Engineer: The site has a distinctive phenylalanine, on a short strand beside a tryptophan and near loops rich in proline and glycine. The target is an AA9 family lytic polysaccharide monooxygenase from Pyrenophora, possibly just one domain of it, and the binder is a nanobody.

The target sequence is MFFSTTLTTIFALLLTTLPLITAHQTLQQLWINNATPGPKIGIRTPPNNSPVKDLASPSLVCNVGGTKTPSGVQTLPAPAGSKIKVQWSTFVHMGPITHMLYGPVADASQTSGEGAGWFKIDELDSVGGKWASQVMIGENYTHEFSLPEGLPEGEYLLRSEMVALHNAQLVGGAEFYVGCAQLKVEGGKGSGKGGG

The starting nanobody is QVQLQESGGGLVQPGGSLRLSCTASESISSLELMGWYRQISGKERELVARIEIDDSRTDYSDSVKGRFTITRDNTKNTVYLQMNSLKRGDTAVYYCNAYFFRSRKYHFIWGQGTQVTVSS

Backbone model:
Amino acid sequence: MFFSTTLTTIFALLLTTLPLITAHQTLQQLWINNATPGPKIGIRTPPNNSPVKDLASPSLVCNVGGTKTPSGVQTLPAPAGSKIKVQWSTFVHMGPITHMLYGPVADASQTSGEGAGWFKIDELDSVGGKWASQVMIGENYTHEFSLPEGLPEGEYLLRSEMVALHNAQLVGGAEFYVGCAQLKVEGGKGSGKGGG
Amino acid sequence: QVQLQESGGGLVQPGGSLRLSCTASESISSLELMGWYRQISGKERELVARIEIDDSRTDYSDSVKGRFTITRDNTKNTVYLQMNSLKRGDTAVYYCNAYFFRSRKYHFIWGQGTQVTVSS
Repeated sequence: MFFSTTLTTIFALLLTTLPLITAHQTLQQLWINNATPGPKIGIRTPPNNSPVKDLASPSLVCNVGGTKTPSGVQTLPAPAGSKIKVQWSTFVHMGPITHMLYGPVADASQTSGEGAGWFKIDELDSVGGKWASQVMIGENYTHEFSLPEGLPEGEYLLRSEMVALHNAQLVGGAEFYVGCAQLKVEGGKGSGKGGG
Repeated sequence: QVQLQESGGGLVQPGGSLRLSCTASESISSLELMGWYRQISGKERELVARIEIDDSRTDYSDSVKGRFTITRDNTKNTVYLQMNSLKRGDTAVYYCNAYFFRSRKYHFIWGQGTQVTVSS
């Protein structure tokens, strides 16, 4: 009976190591028309999950290191009008989510995203008295939107931004969580010629 | 649906000027952005200049800053692109576009394009 007590002790220690949900978050994964290449593929992954608070920082664009065009980030095919689903890591802070595009450019993998060229394509502040972040928690930390129809052929940066508002009444109190992905808009929808 | 009519393209010598016009089929006050993109032969379409209709904030590509100016005339439902100090590298088809939210979606629409050729 000596070996039975050691197994019970090991089992109890394993149960106490469950991971804690963190308050900080990063952009984790994209789906394009319900298909995904997997976690972090096509995303400029930051070194940590800390927010950006300095509105003058280049890190506000595509997080830490994102404007340096990190190597090995794929550019994902995404026809104009594609349905996009973004997934963030787990979070608890309340606030909106916003999406913007930068482009078209010749090569998204060489594009810093600094300067002019961003335009908003999606925003959710609140729905039925809940913040976008609260809705996302119920959807496994996901949000869906569409790329604009008529989007010109070429490559783009997609910026996903979540803002944590719990300290926003203070100067510098808003916390920005940003991530950038690289997209290639393909197919004949880019012109808008012929109307309709 | 919004339709865009471009005019003012043509042949010009290096260092010369052209003015492009783009007239919308409805009031531009209902639009969010209007602008100009260009396609240089063998390249993807690129932003040249754009204007936010509500507050007149403008964006320019680095290659045209200080040489090109976008303006608007709401009474004519028209945006203009004044192109000065033209270079051979500015040769392209220039497209007007409009960007707006309608029927719960963002729409990005285009004119047919107008050719600008800078050659001596």

Analyst: That phenylalanine is the target's Phe119. Numbering runs sequentially along each chain, with no antibody scheme. None of these binders has been made or assayed, so every structure and outcome is a prediction.

Engineer: The first round is R57Y, in the binder's CDR2, where Arg57 has no steady contact with the target. Could it boost affinity?

Analyst: No, it is predicted to reduce binding sharply. The variant has no reliable pose. Since the arginine has no steady partner to lose, the contacts don't explain this result. The starting design remains the current lead.

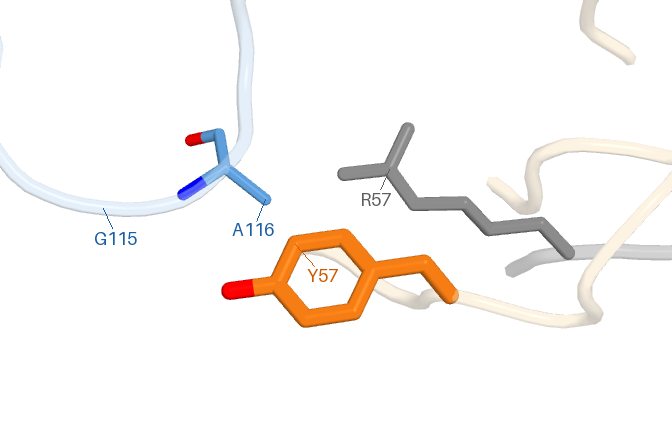
R57Y near the target's Gly115 and Ala116, with the old side chain in gray, the new one in orange and target residues in blue. In every panel, a dashed line is a polar contact in that particular model; the text follows the consensus of the predictions, so the two can differ.

Engineer: Also in CDR2, Arg50 hydrogen-bonds to the backbone of the target's Trp118. How would R50M change the interaction?

Analyst: It would weaken it greatly, according to the prediction, and the model cannot place the binder with confidence. Methionine keeps much of arginine's length but lacks the guanidinium group, which donates hydrogen bonds to backbone carbonyls. Losing that group is the likely cause.

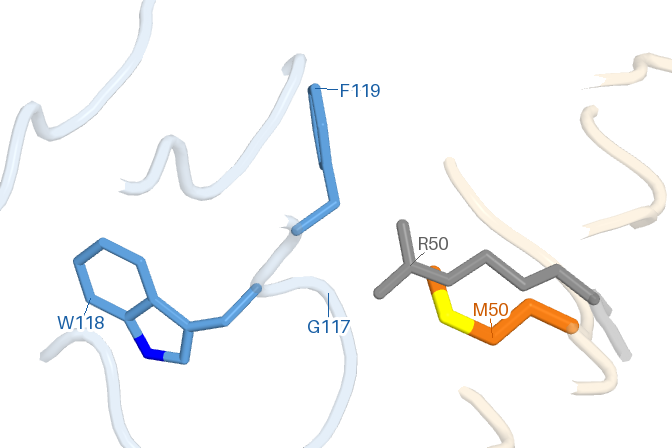
R50M with the target's Gly117, Trp118 and Phe119.

Engineer: In CDR3, Tyr99 rests against the target's Phe119 and Pro148 and hydrogen-bonds to the backbone of Lys120. Does Y99F push affinity up or down?

Analyst: Down, with a clear predicted loss and an uncertain pose. Phenylalanine keeps the ring and removes only the hydroxyl, which suggests that the bond to Lys120 helps hold the ring in place.

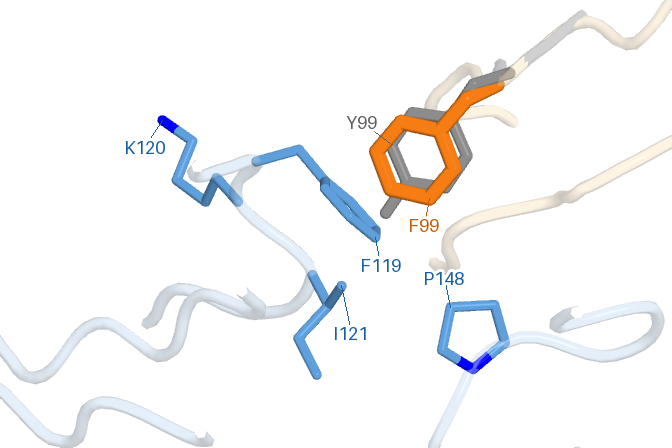
Y99F with the target's Phe119, Lys120, Ile121 and Pro148.

Engineer: Phe108, also in CDR3, lies against the target's Phe119 and Pro152, and its backbone hydrogen-bonds to that of Glu149. In the model, does F108H tighten or loosen the complex?

Analyst: It loosens the modelled complex severely, leaving no dependable pose. Histidine is aromatic, but smaller and much more polar. Its ring nitrogens favor water or hydrogen-bond partners, so it probably sits poorly between a phenylalanine and a proline.

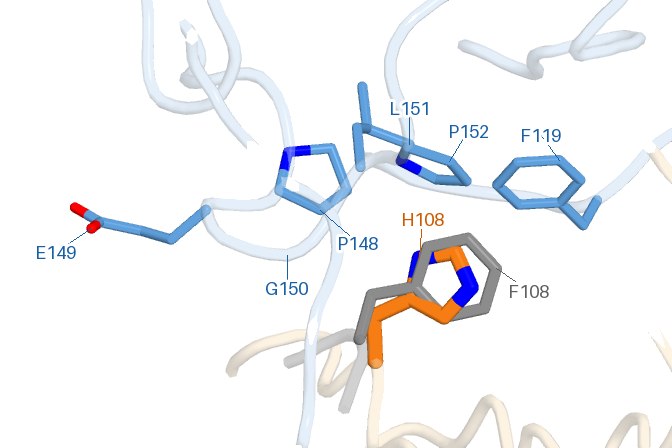
F108H with the target's Phe119 and the loop from Pro148 to Pro152.

Engineer: Could F108N, replacing that same ring between the target's Phe119 and Pro152, cost the binder some of its grip?

Analyst: Yes, the predicted grip loosens a great deal, and no convincing arrangement emerges. Asparagine could still make the backbone bond to Glu149, but its short polar amide presumably cannot stand in for a broad nonpolar face.

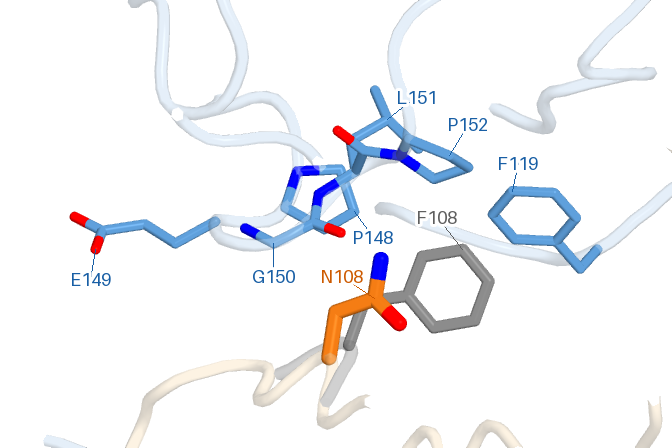
F108N laid onto the earlier design's pose, with the target's Phe119 and Pro148 through Pro152.

Engineer: F108I puts an aliphatic side chain where Phe108 meets those two target residues. Could it boost binding?

Analyst: No, it is predicted to reduce binding, though less than histidine or asparagine does. The pose is again uncertain. Staying hydrophobic may soften the loss, but a side chain branched close to the backbone lacks the reach and flatness of a phenyl ring.

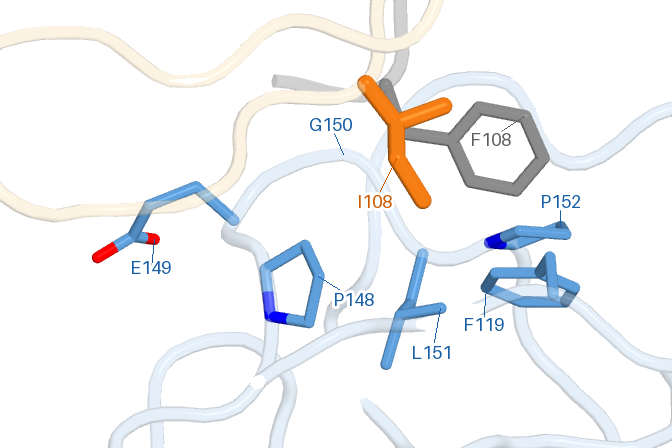
F108I with the target's Phe119 and the Pro148 to Pro152 loop.

Engineer: Back to the binder's Tyr99, with its ring on Phe119 and Pro148 and its bond to the Lys120 backbone. How would Y99W change the interaction?

Analyst: It would weaken it heavily in the model, more than Y99F does, and there is no trustworthy pose. Tryptophan can donate a hydrogen bond, but from a different place on a bulkier ring. Both replacements suggest that this spot needs tyrosine's size together with the hydroxyl at its tip.

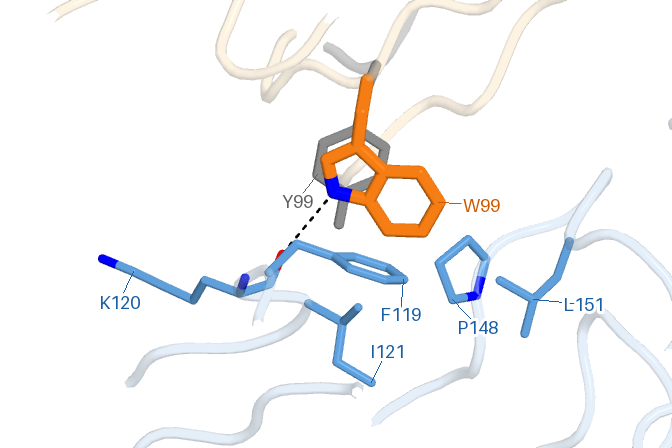
Y99W with the target's Phe119, Lys120, Ile121, Pro148 and Leu151.

Engineer: F108Y adds a hydroxyl to the ring that touches the target's Phe119 and Pro152. In your view, does that move affinity up or down?

Analyst: Down, and the predicted drop is large, with the binder's placement left unresolved. The hydroxyl may find neither room nor a partner. So the group that seems necessary at binder position 99 appears harmful at 108, although both rings touch Phe119.

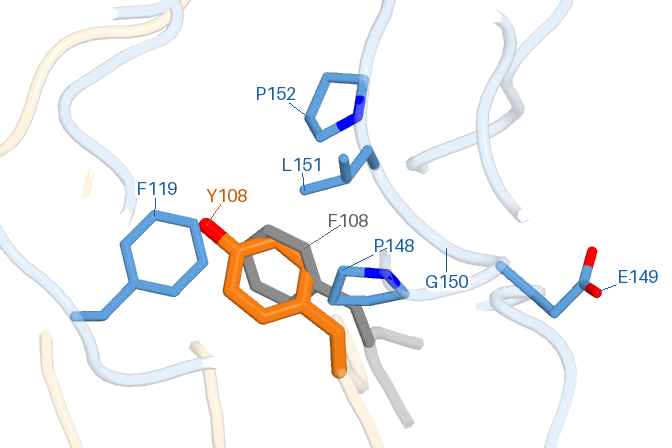
F108Y with the target's Phe119 and Pro148 through Pro152.

Engineer: R50E reverses the charge of the arginine that bonds to the target's Trp118 backbone. Does the modelled complex tighten or loosen?

Analyst: It loosens drastically, and the prediction settles on no firm pose. Glutamate is shorter, and its carboxylate cannot donate a hydrogen bond to a carbonyl. As with methionine, the missing donor is a plausible reason. The starting design is still the current lead.

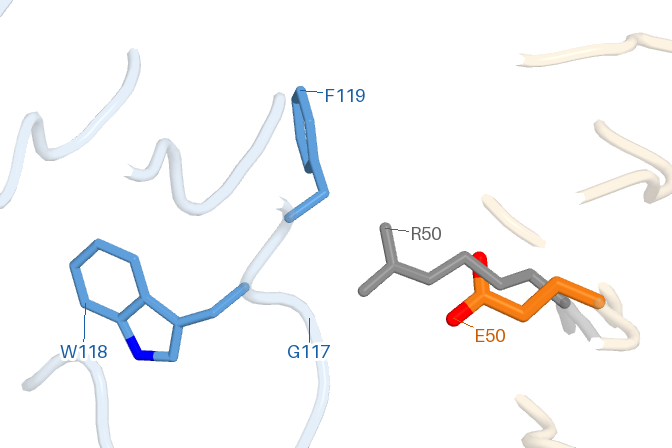
R50E with the target's Gly117, Trp118 and Phe119.

Engineer: In CDR1, Leu33 only grazes the target's Phe119. Could L33M cost the binder some grip?

Analyst: No, the predicted grip clearly tightens. Met33 settles against Phe119, and the binder's Phe108 gains a contact with the target's Pro148. Methionine is longer and more flexible than leucine, and sulfur interacts well with aromatic rings, so it probably closes a small gap. The L33M design becomes the current lead.

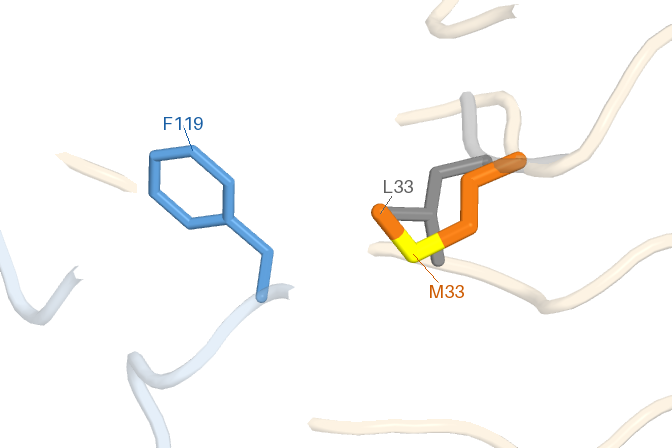
L33M with the target's Phe119.

Engineer: On that design, His107 in CDR3 makes only glancing contact with the target's Glu149. Could H107R boost affinity?

Analyst: Yes, the model predicts a large boost. Arg107 forms a salt bridge with Glu149. Histidine is mostly uncharged at neutral pH, whereas arginine is positive and reaches farther, which likely accounts for the gain. The current lead now carries L33M/H107R.

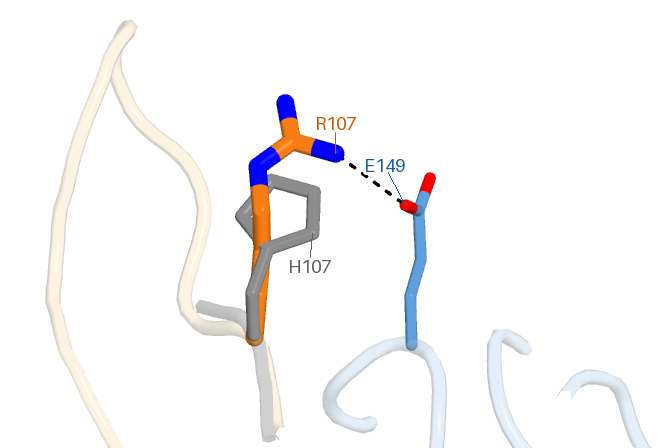
H107R with the target's Glu149.

Engineer: In this lead, Phe108 touches the target's Phe119, Pro148, Gly150, Leu151 and Pro152, and keeps its backbone bond to Glu149. How would F108R change the interaction?

Analyst: It would weaken it dramatically, by prediction, with no credible pose. Although Glu149 is close, the side chain at 108 faces nonpolar surface, where burying a charge is probably costly. Neighboring binder positions can need quite different chemistry.

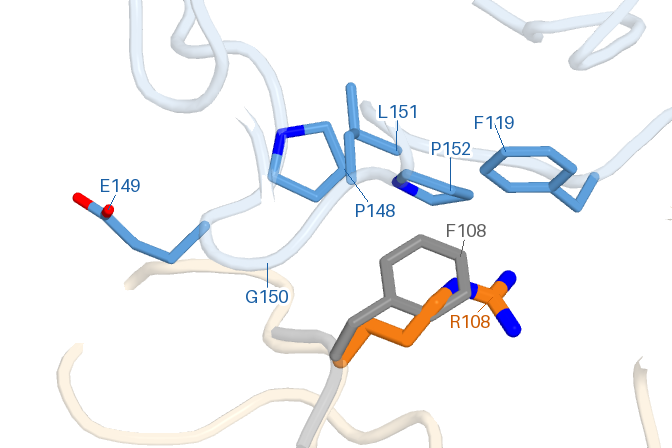
F108R with the target's Phe119 and the Pro148 to Pro152 loop.

Engineer: In the current lead, Arg50 hydrogen-bonds to the backbones of the target's Gly103 and Gly117 and leans on Phe119. Does R50T push affinity up or down?

Analyst: Down, by a wide predicted margin. Thr50 makes no lasting contact with the target. The binder's framework residue Tyr37 also loses Pro152, and Phe108 loses both Pro148 and Pro152. Threonine can donate a hydrogen bond but is probably too short to reach. Taken together, the replacements here suggest that arginine's length and donor tip both help seat the binder.

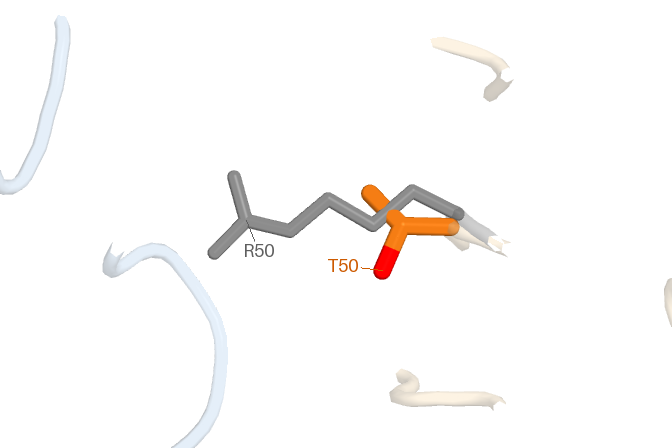
R50T, with the old binder laid onto the new pose and no target residue near enough to draw.

Engineer: Glu52, in CDR2, just brushes the target's Trp118. In the model, does E52F tighten or loosen the complex?

Analyst: It plainly tightens the modelled complex. Phe52 lies against both Trp118 and Phe119. A phenyl ring likely suits this aromatic pair better than a carboxylate, which prefers to stay in water. The current lead becomes L33M/E52F/H107R.

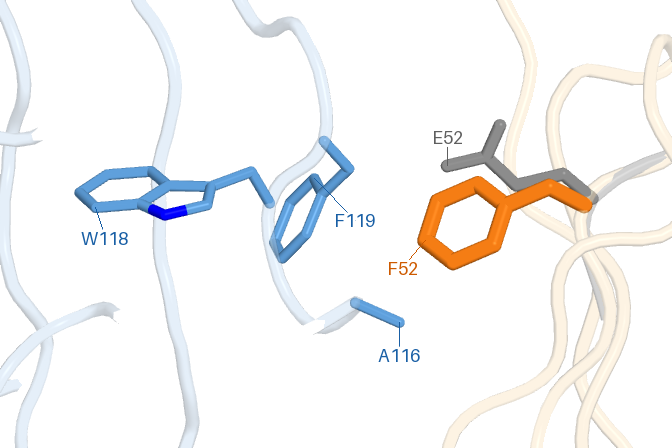
E52F with the target's Ala116, Trp118 and Phe119.

Engineer: Thr58, also in CDR2, has only a faint contact with the target's Ala116. Could T58L cost the binder some grip?

Analyst: No, the predicted grip stays about as before. Leu58 only skims Ala116 too, so the extra hydrophobic bulk seems to find little to cover. The replacement is not carried forward.

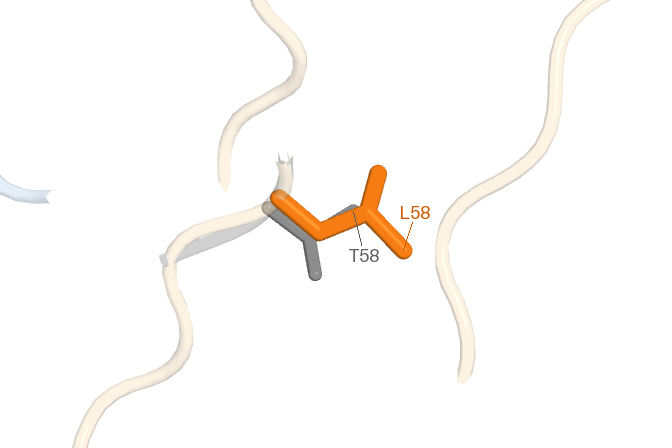
T58L, with no target residue close enough to be shown.

Engineer: Which design comes out best overall?

Analyst: The one carrying L33M/E52F/H107R. It is predicted to bind much better than the start, and its interface is modelled with confidence.

Its sequence is QVQLQESGGGLVQPGGSLRLSCTASESISSLEMMGWYRQISGKERELVARIFIDDSRTDYSDSVKGRFTITRDNTKNTVYLQMNSLKRGDTAVYYCNAYFFRSRKYRFIWGQGTQVTVSS

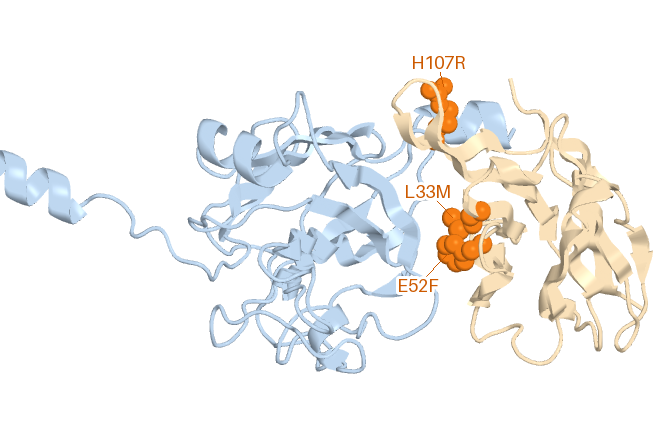
The whole final complex, with the target in pale blue, the binder in pale orange and the side chains that differ from the start as orange spheres.

Engineer: What does this target want from a binder?

Analyst: The predictions favor surrounding the target's Phe119 with the binder's Met33, Arg50, Phe52, Tyr99 and Phe108. Position 50 calls for a long hydrogen-bond donor that reaches the target backbone, position 99 for a ring whose hydroxyl meets the Lys120 backbone, and position 108 for a plain phenyl ring against the Pro148 to Pro152 loop. The binder's Tyr37, Tyr106 and Trp110 also touch that loop, though no round probes them.

The predicted gains come from turning marginal contacts into complementary ones: a flexible nonpolar chain at 33, an aromatic ring at 52 and a positive charge at 107, near the target's Glu149. The Arg107 salt bridge is not among the final model's steady contacts, so that pairing is less certain, while the binder's Lys105 does bridge to Glu149.

The predictions argue against shortening Arg50 or removing its donor group, dropping Tyr99's hydroxyl or enlarging its ring, and putting polar, charged or branched side chains at 108. They also disfavor tyrosine at 57, for unclear reasons, and show no benefit from leucine at 58, on the fringe of the site.